# Editing a nanobody against an RNA polymerase sigma-24 subunit

Target, an ECF-subfamily sigma-24 subunit from Actinomycetes (possibly one domain): MKPEAEAEYREFVSARLDQLGRFAFLLCRDWHRAEDAVQKGLVKLYLHWDKTTIKSPDAYVRQVIVNVVREEARRHWFKRERSSDRLPERHHPDPGEAGSERLTMLDALSRLPKRQRIAVVLRIWEDLSVEQTAEIMACSPGTVKSQTARGLQTLRGLLSETIPEEVTT

Starting nanobody, numbered sequentially: QVQLVESGGGLVQAGGSLRLSCGASGTTSNPLSMGWYRQASGKQRELVASIIGQSFEIYADSVKGRFTISRDNAKNTVYLQMNSLKPEDTAVYYCKAEFMSRGSVGDYWGQGTQVTVSS

A model of the two together, with the target as the first chain:
Amino acid sequence: MKPEAEAEYREFVSARLDQLGRFAFLLCRDWHRAEDAVQKGLVKLYLHWDKTTIKSPDAYVRQVIVNVVREEARRHWFKRERSSDRLPERHHPDPGEAGSERLTMLDALSRLPKRQRIAVVLRIWEDLSVEQTAEIMACSPGTVKSQTARGLQTLRGLLSETIPEEVTT
Amino acid sequence: QVQLVESGGGLVQAGGSLRLSCGASGTTSNPLSMGWYRQASGKQRELVASIIGQSFEIYADSVKGRFTISRDNAKNTVYLQMNSLKPEDTAVYYCKAEFMSRGSVGDYWGQGTQVTVSS
């Protein structure tokens, strides 16, 4: 890679690393998975930076992150890394609260179907247009509108519930 | 270290207005959400209003049309404009914010500010 192009790439990354991490974390609610997805996105962007027709590097890296998050359910084969001493994530708060569950914003997001979650995150936290969101999700603007509307309706219901007093401590 | 400080509570007659504010300090990042909860004596704490992300507003049914939540991202500050106040709005009002930190997301609460609406 030419020095000028590499400097531009580094500046792009520096300006967006926190945003991309936040975006990935909101999608998968796991910091290790979020870092992994961002790293994969940035590596793919780097490999195409100097020799590519990428018209929007930001949209490209976000597409890769979305694809990584969507494809992870199919990668159970990949468990040959030496870091396998980590326990499976079973952070079930067995809540004991029946019928009156109060949820944090991140818990509510995790309950959305994945496409709705992606649409809501891109539209609400990333403040992207319907058209920009459709490009990243590789779907029609109409699909973005419907997935966002359904996701927001669900979030509103989940987040409007009363919070028991013991939650404040 | 994130701290939330509420202000603007007090005593007001029914039909009056108050404006609450909540400033976040100890961080340079924007919160994932900010909002207001209230707890009346002998009752459970309940959501009043919240802003999720940049502009997605949620209101409890009991305050829709009377209360307005707003946010100044430059100051990490959230406001609650309370109009047409009723005695049943009497409660301690708590600010809540969610911030992302490395390895986790934290919920932060203010100390609360008393709002009393006299008839």

All structures and judgments about binding here are computed, not measured.

## 1. Positions 32 and 98

Problem: Would skipping the mutant with tyrosine in place of Leu32 and valine in place of Glu98 mean missing a better binder?

Solution: No, predicted binding declines steeply. Originally, Leu32 in CDR1 nestles against target Leu26, Met105 and Leu106, while Glu98 in CDR3 hydrogen-bonds to the target's Met105 backbone. The mutant has no reliable placement, so the cause is unclear.

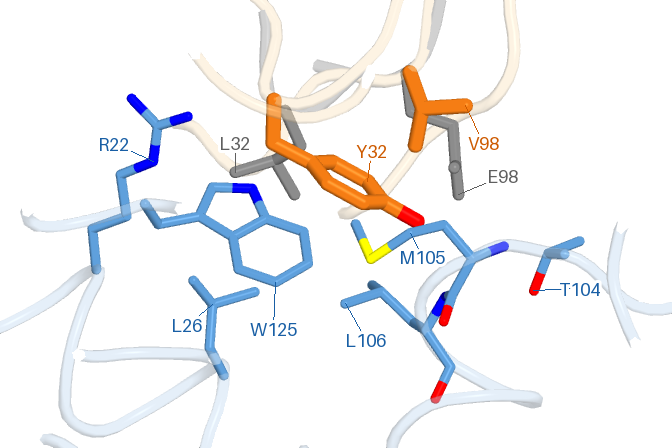
Tyr32 and Val98 near target Leu26 and Met105, with old side chains gray, new ones orange and target residues blue. Dashes in these pictures mark polar contacts in a single prediction; some don't hold up in repeat predictions, and the text doesn't count them.

## 2. Positions 32, 56 and 102

Problem: Is binding predicted to strengthen with asparagine in place of Leu32, proline in place of Phe56 and asparagine in place of Arg102?

Solution: No, it appears far weaker, with no dependable pose. Phe56 in CDR2 had rested on target Ile124, Leu152 and Arg156, while CDR3's Arg102 made little contact. Removing two hydrophobic anchors may be too costly.

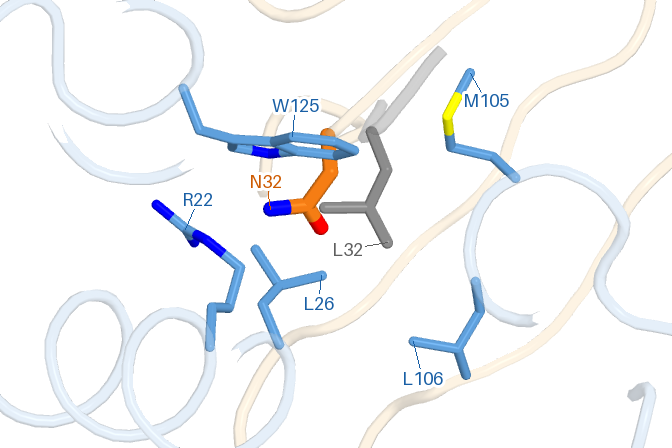
Asn32 near target Leu26, Met105 and Leu106.

## 3. Position 98

Problem: How does phenylalanine in place of Glu98 compare with the working design?

Solution: Predicted affinity matches closely. The ring trades a hydrogen bond for packing against target Leu26, Met105, Leu106 and Trp125, but the binder shifts and CDR2 loses contacts. These effects may cancel, and Glu98 stays.

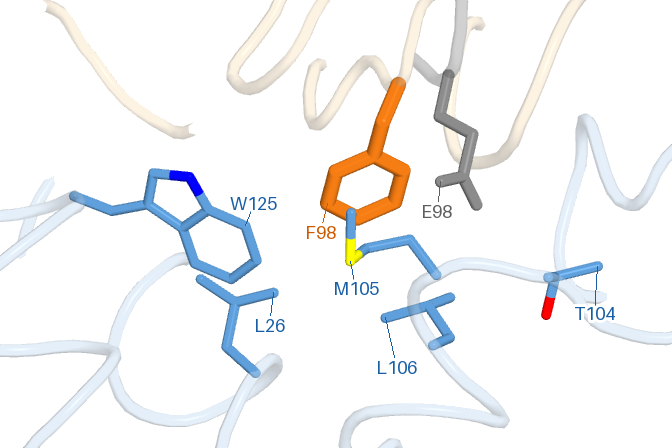
Phe98 near target Leu26, Met105 and Trp125.

## 4. Position 54

Problem: Assume valine in place of Gln54. Is binding predicted to drop?

Solution: No, it is predicted to rise, and this becomes the working design. Valine keeps CDR2's backbone hydrogen bond with target Ile124 and adds packing against target Asp127. That snugger fit seems to outweigh the loss of Glu98's hydrogen bond.

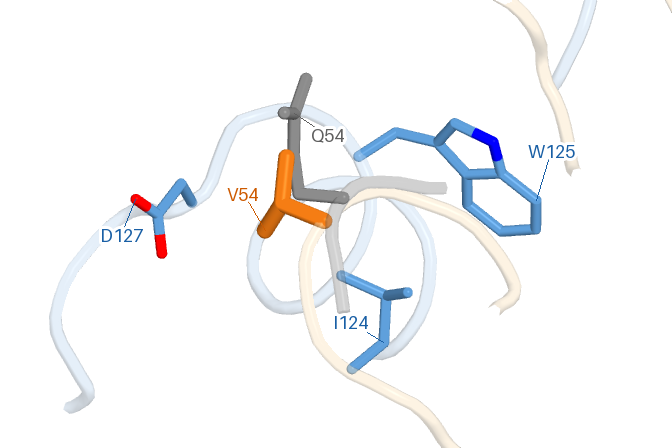
Val54 beside target Ile124 and Asp127.

## 5. Positions 55, 103 and 105

Problem: What happens with valine in place of Ser55, asparagine in place of Gly103 and histidine in place of Val105?

Solution: Predicted binding decreases sharply. Positions 55 and 103 stay peripheral, but the more polar histidine abandons Val105's packing on target Leu106. Val54 also loses target Asp127 as the binder moves, and both losses may contribute.

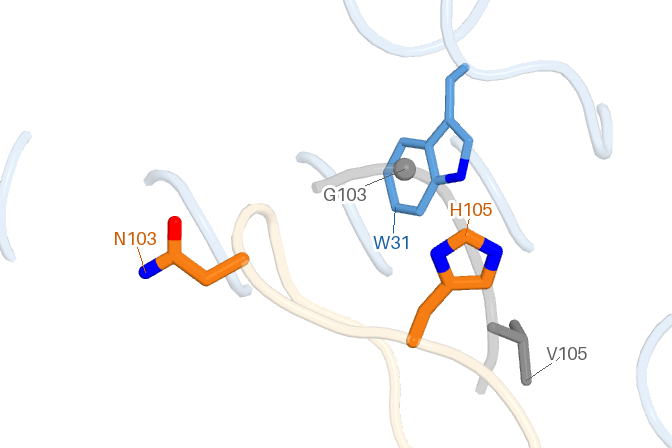
His105 and Asn103 with target Trp31.

## 6. Positions 53 and 107

Problem: Would passing over tyrosine in place of Gly53 and tryptophan in place of Asp107 mean missing a better binder?

Solution: No, predicted binding plunges, and no convincing pose emerges. Gly53 had grazed target Ile124 and Trp125, and Asp107 the target's Arg102. Such light contacts explain little, though large rings may not fit.

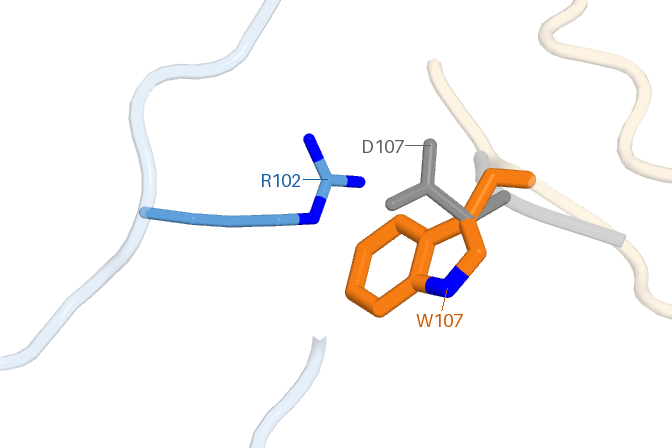
Trp107 near target Arg102.

## 7. Positions 53 and 98

Problem: Is binding predicted to strengthen with leucine in place of Gly53 and tyrosine in place of Glu98?

Solution: No, it appears much weaker, again without a trustworthy pose. Since phenylalanine was tolerated at 98, suspicion falls on position 53, where CDR2 may need glycine's small size or flexibility.

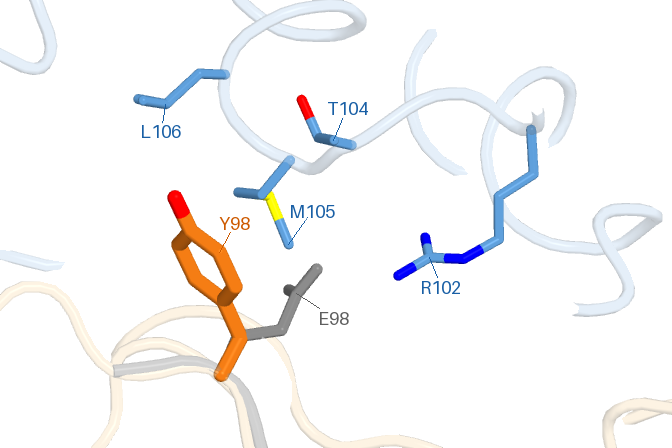
Tyr98 near target Arg102, Thr104 and Met105.

## 8. Positions 30 and 52

Problem: How do glutamate in place of Asn30 and tyrosine in place of Ile52 compare with the working design?

Solution: The mutant outperforms it in predicted affinity, and both edits carry forward. In CDR1, position 30 keeps its backbone hydrogen bond to target Arg22. In CDR2, Tyr52 retains target Met105 and Trp125 and also reaches Leu159, plausibly covering more hydrophobic surface. The pose adjusts, letting Glu57's backbone bond to target Arg156.

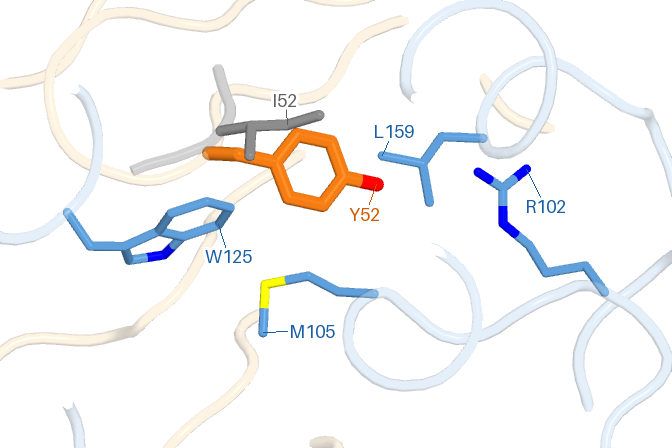
Tyr52 against target Met105, Trp125 and Leu159.

## 9. Positions 52, 102 and 103

Problem: Assume phenylalanine in place of Tyr52, histidine in place of Arg102 and threonine in place of Gly103. Is binding predicted to drop?

Solution: Yes, it is predicted to drop. Phe52 keeps tyrosine's partners, His102 adds hydrogen bonds to target Trp31 and Glu35, and Thr103 loses only faint contacts. The interface changes don't explain the decline.

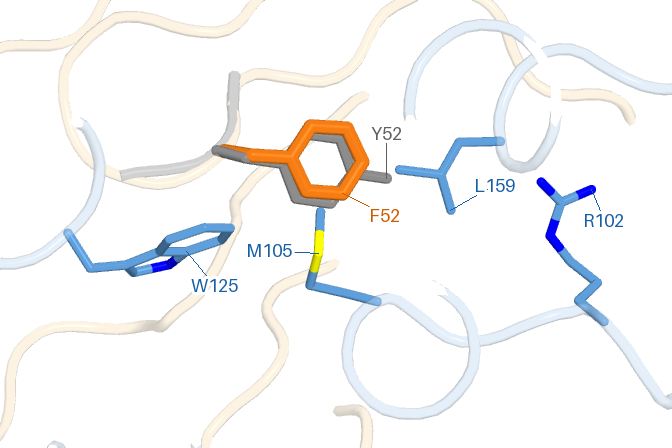
Phe52 against target Met105, Trp125 and Leu159.

## 10. Positions 30, 56 and 58

Problem: What happens with tyrosine in place of Glu30, glutamine in place of Phe56 and tyrosine in place of Ile58?

Solution: Predicted binding decreases greatly. Tyr30 packs against target Arg22 and Trp125, but Gln56 loses target Leu155, and positions 56 through 58 all lose target Arg156. Loosening CDR2's hold on this helix is a plausible cause.

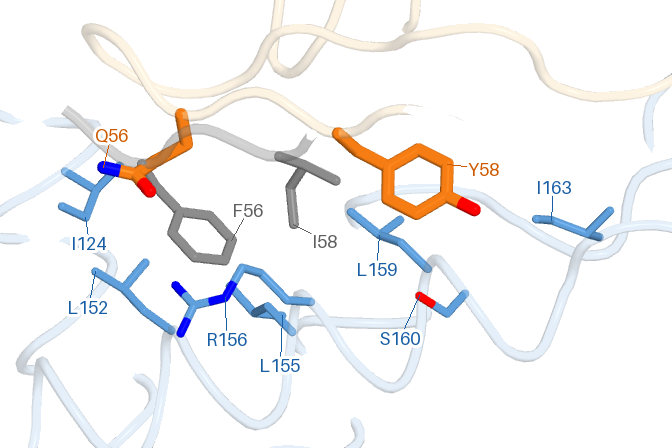
Gln56 and Tyr58 near target Leu152, Arg156 and Leu159.

## 11. Positions 98, 100 and 104

Problem: Would omitting the mutant with glutamine in place of Glu98, alanine in place of Met100 and valine in place of Ser104 mean missing a better binder?

Solution: Yes, it is predicted to bind better and becomes the working design. In CDR3, alanine surrenders methionine's packing on target Arg22, Phe25 and Trp31, while positions 98 and 104 still make little or no contact. The binder resettles, and Ser29 hydrogen-bonds to target Asp18. That may help, but no single edit can take credit.

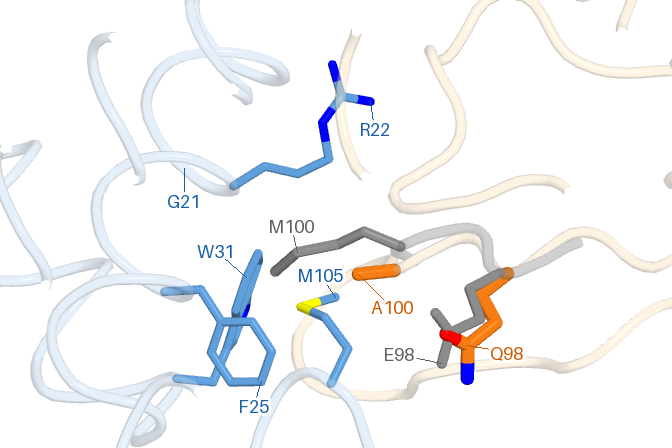
Ala100 and Gln98 near target Arg22, Phe25 and Met105.

## 12. Positions 52, 102 and 105

Problem: Is binding predicted to strengthen with phenylalanine in place of Tyr52, isoleucine in place of Arg102 and phenylalanine in place of Val105?

Solution: No, it appears weaker. Phe105 gains target Trp31 as Ile102 largely lets go of it, and Ile58 slips off target Arg156. Phe52 keeps the same partners. As in mutant 9, Tyr52's hydroxyl and the binder's Arg102 disappear together, so either could matter.

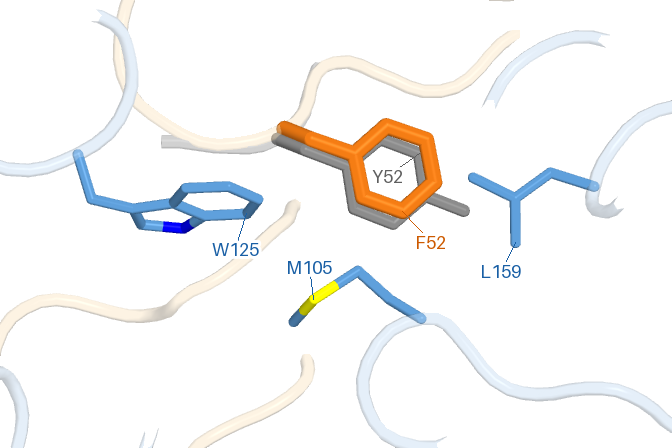
Phe52 beside target Met105, Trp125 and Leu159.

## 13. Positions 52, 54 and 56

Problem: How do glutamine in place of Tyr52, histidine in place of Val54 and aspartate in place of Phe56 compare with the working design?

Solution: Predicted affinity falls far short, and the pose is unresolved. Polar replacements probably suit the greasy surface of target Met105, Trp125, Leu152 and Leu155 poorly, especially aspartate, whose charge is costly to bury.

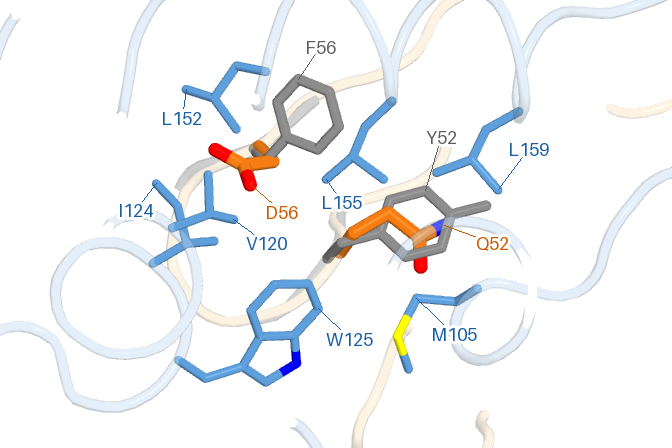
Gln52 and Asp56 near target Trp125, Leu152 and Leu155.

## 14. Position 30

Problem: Assume threonine in place of Glu30. Is binding predicted to drop?

Solution: No, it is predicted to stay level, and Glu30 remains. Threonine adds packing against target Arg22 and preserves the hydrogen bond, which uses the binder's backbone and so needs no particular side chain.

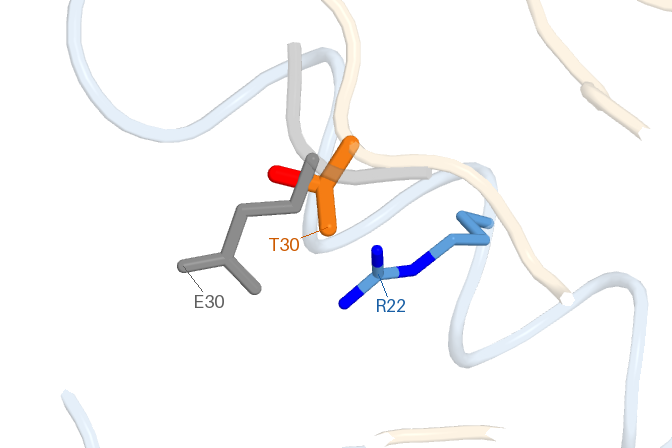
Thr30 beside target Arg22.

## 15. Positions 53 and 56

Problem: What happens with proline in place of Gly53 and leucine in place of Phe56?

Solution: Predicted binding decreases drastically. Pro53 presses against target Trp125, while Tyr52's packing and Leu32's backbone bond to that residue vanish. Leu56 reaches target Leu159 but leaves Leu152 and Leu155. A stiffer loop, a missing ring or both may be responsible.

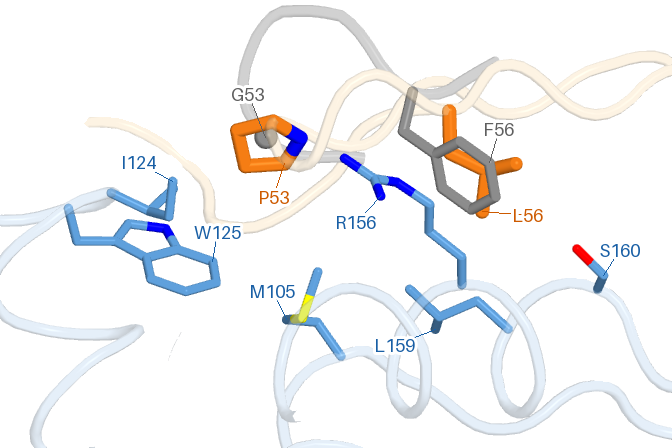
Pro53 and Leu56 near target Trp125, Arg156 and Leu159.

## 16. Position 30

Problem: Would overlooking asparagine in place of Glu30 mean missing a better binder?

Solution: No, predicted binding is about the same, so Glu30 stays. Restoring the original residue preserves the backbone bond to target Arg22, suggesting that mutant 8 owed its gain mainly to Tyr52.

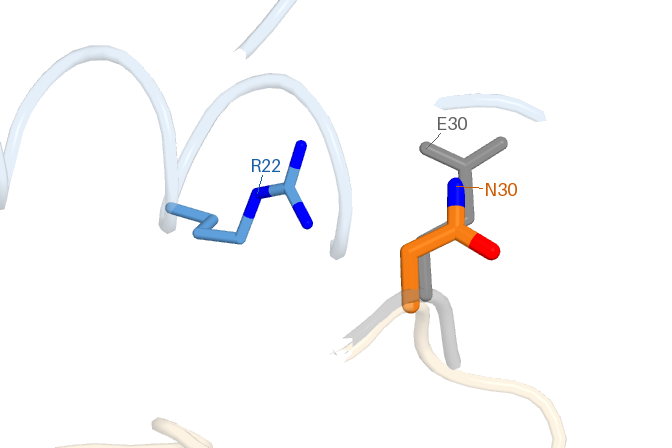
Asn30 beside target Arg22.

## What the target wants

The best design is mutant 11, carrying Glu30, Tyr52, Val54, Gln98, Ala100 and Val104: QVQLVESGGGLVQAGGSLRLSCGASGTTSEPLSMGWYRQASGKQRELVASIYGVSFEIYADSVKGRFTISRDNAKNTVYLQMNSLKPEDTAVYYCKAQFASRGVVGDYWGQGTQVTVSS

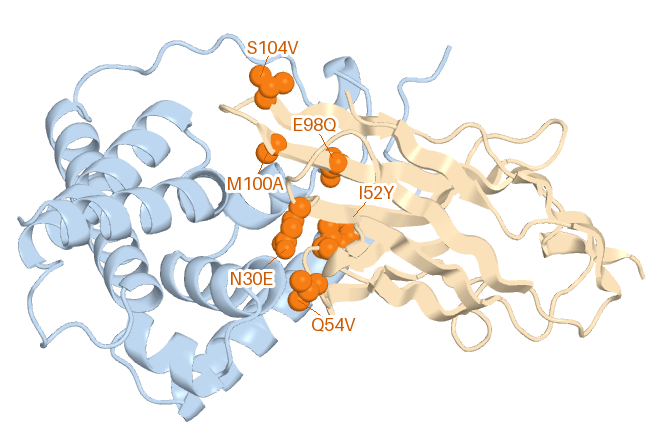
The final complex, with target pale blue, binder pale orange and side chains that differ from the start as orange spheres.

Its interface is modelled with confidence, and it is predicted to bind far better than the starting nanobody.

The predictions favor a hydrophobic CDR2: tyrosine at 52 over target Met105, Trp125 and Leu159, compact valine at 54 against target Asp127, and phenylalanine at 56 on target Leu152, Leu155 and Arg156, supported by Ile58. On the flanks, they favor keeping Leu32 against target Leu26 and Met105, Val105 against target Phe25 and Leu106, and the binder's Arg102 against target Trp31.

Backbone hydrogen bonds from binder positions 30, 32, 54 and 57 reach target Arg22, Trp125, Ile124 and Arg156, respectively. Position 30 accepts glutamate, threonine or asparagine, position 98 has some latitude, and position 100 need not be large.

The predictions discourage replacing Leu32, Gly53 or Phe56, or making CDR2's packing residues polar. Those edits always came with others, so their individual costs remain inferred.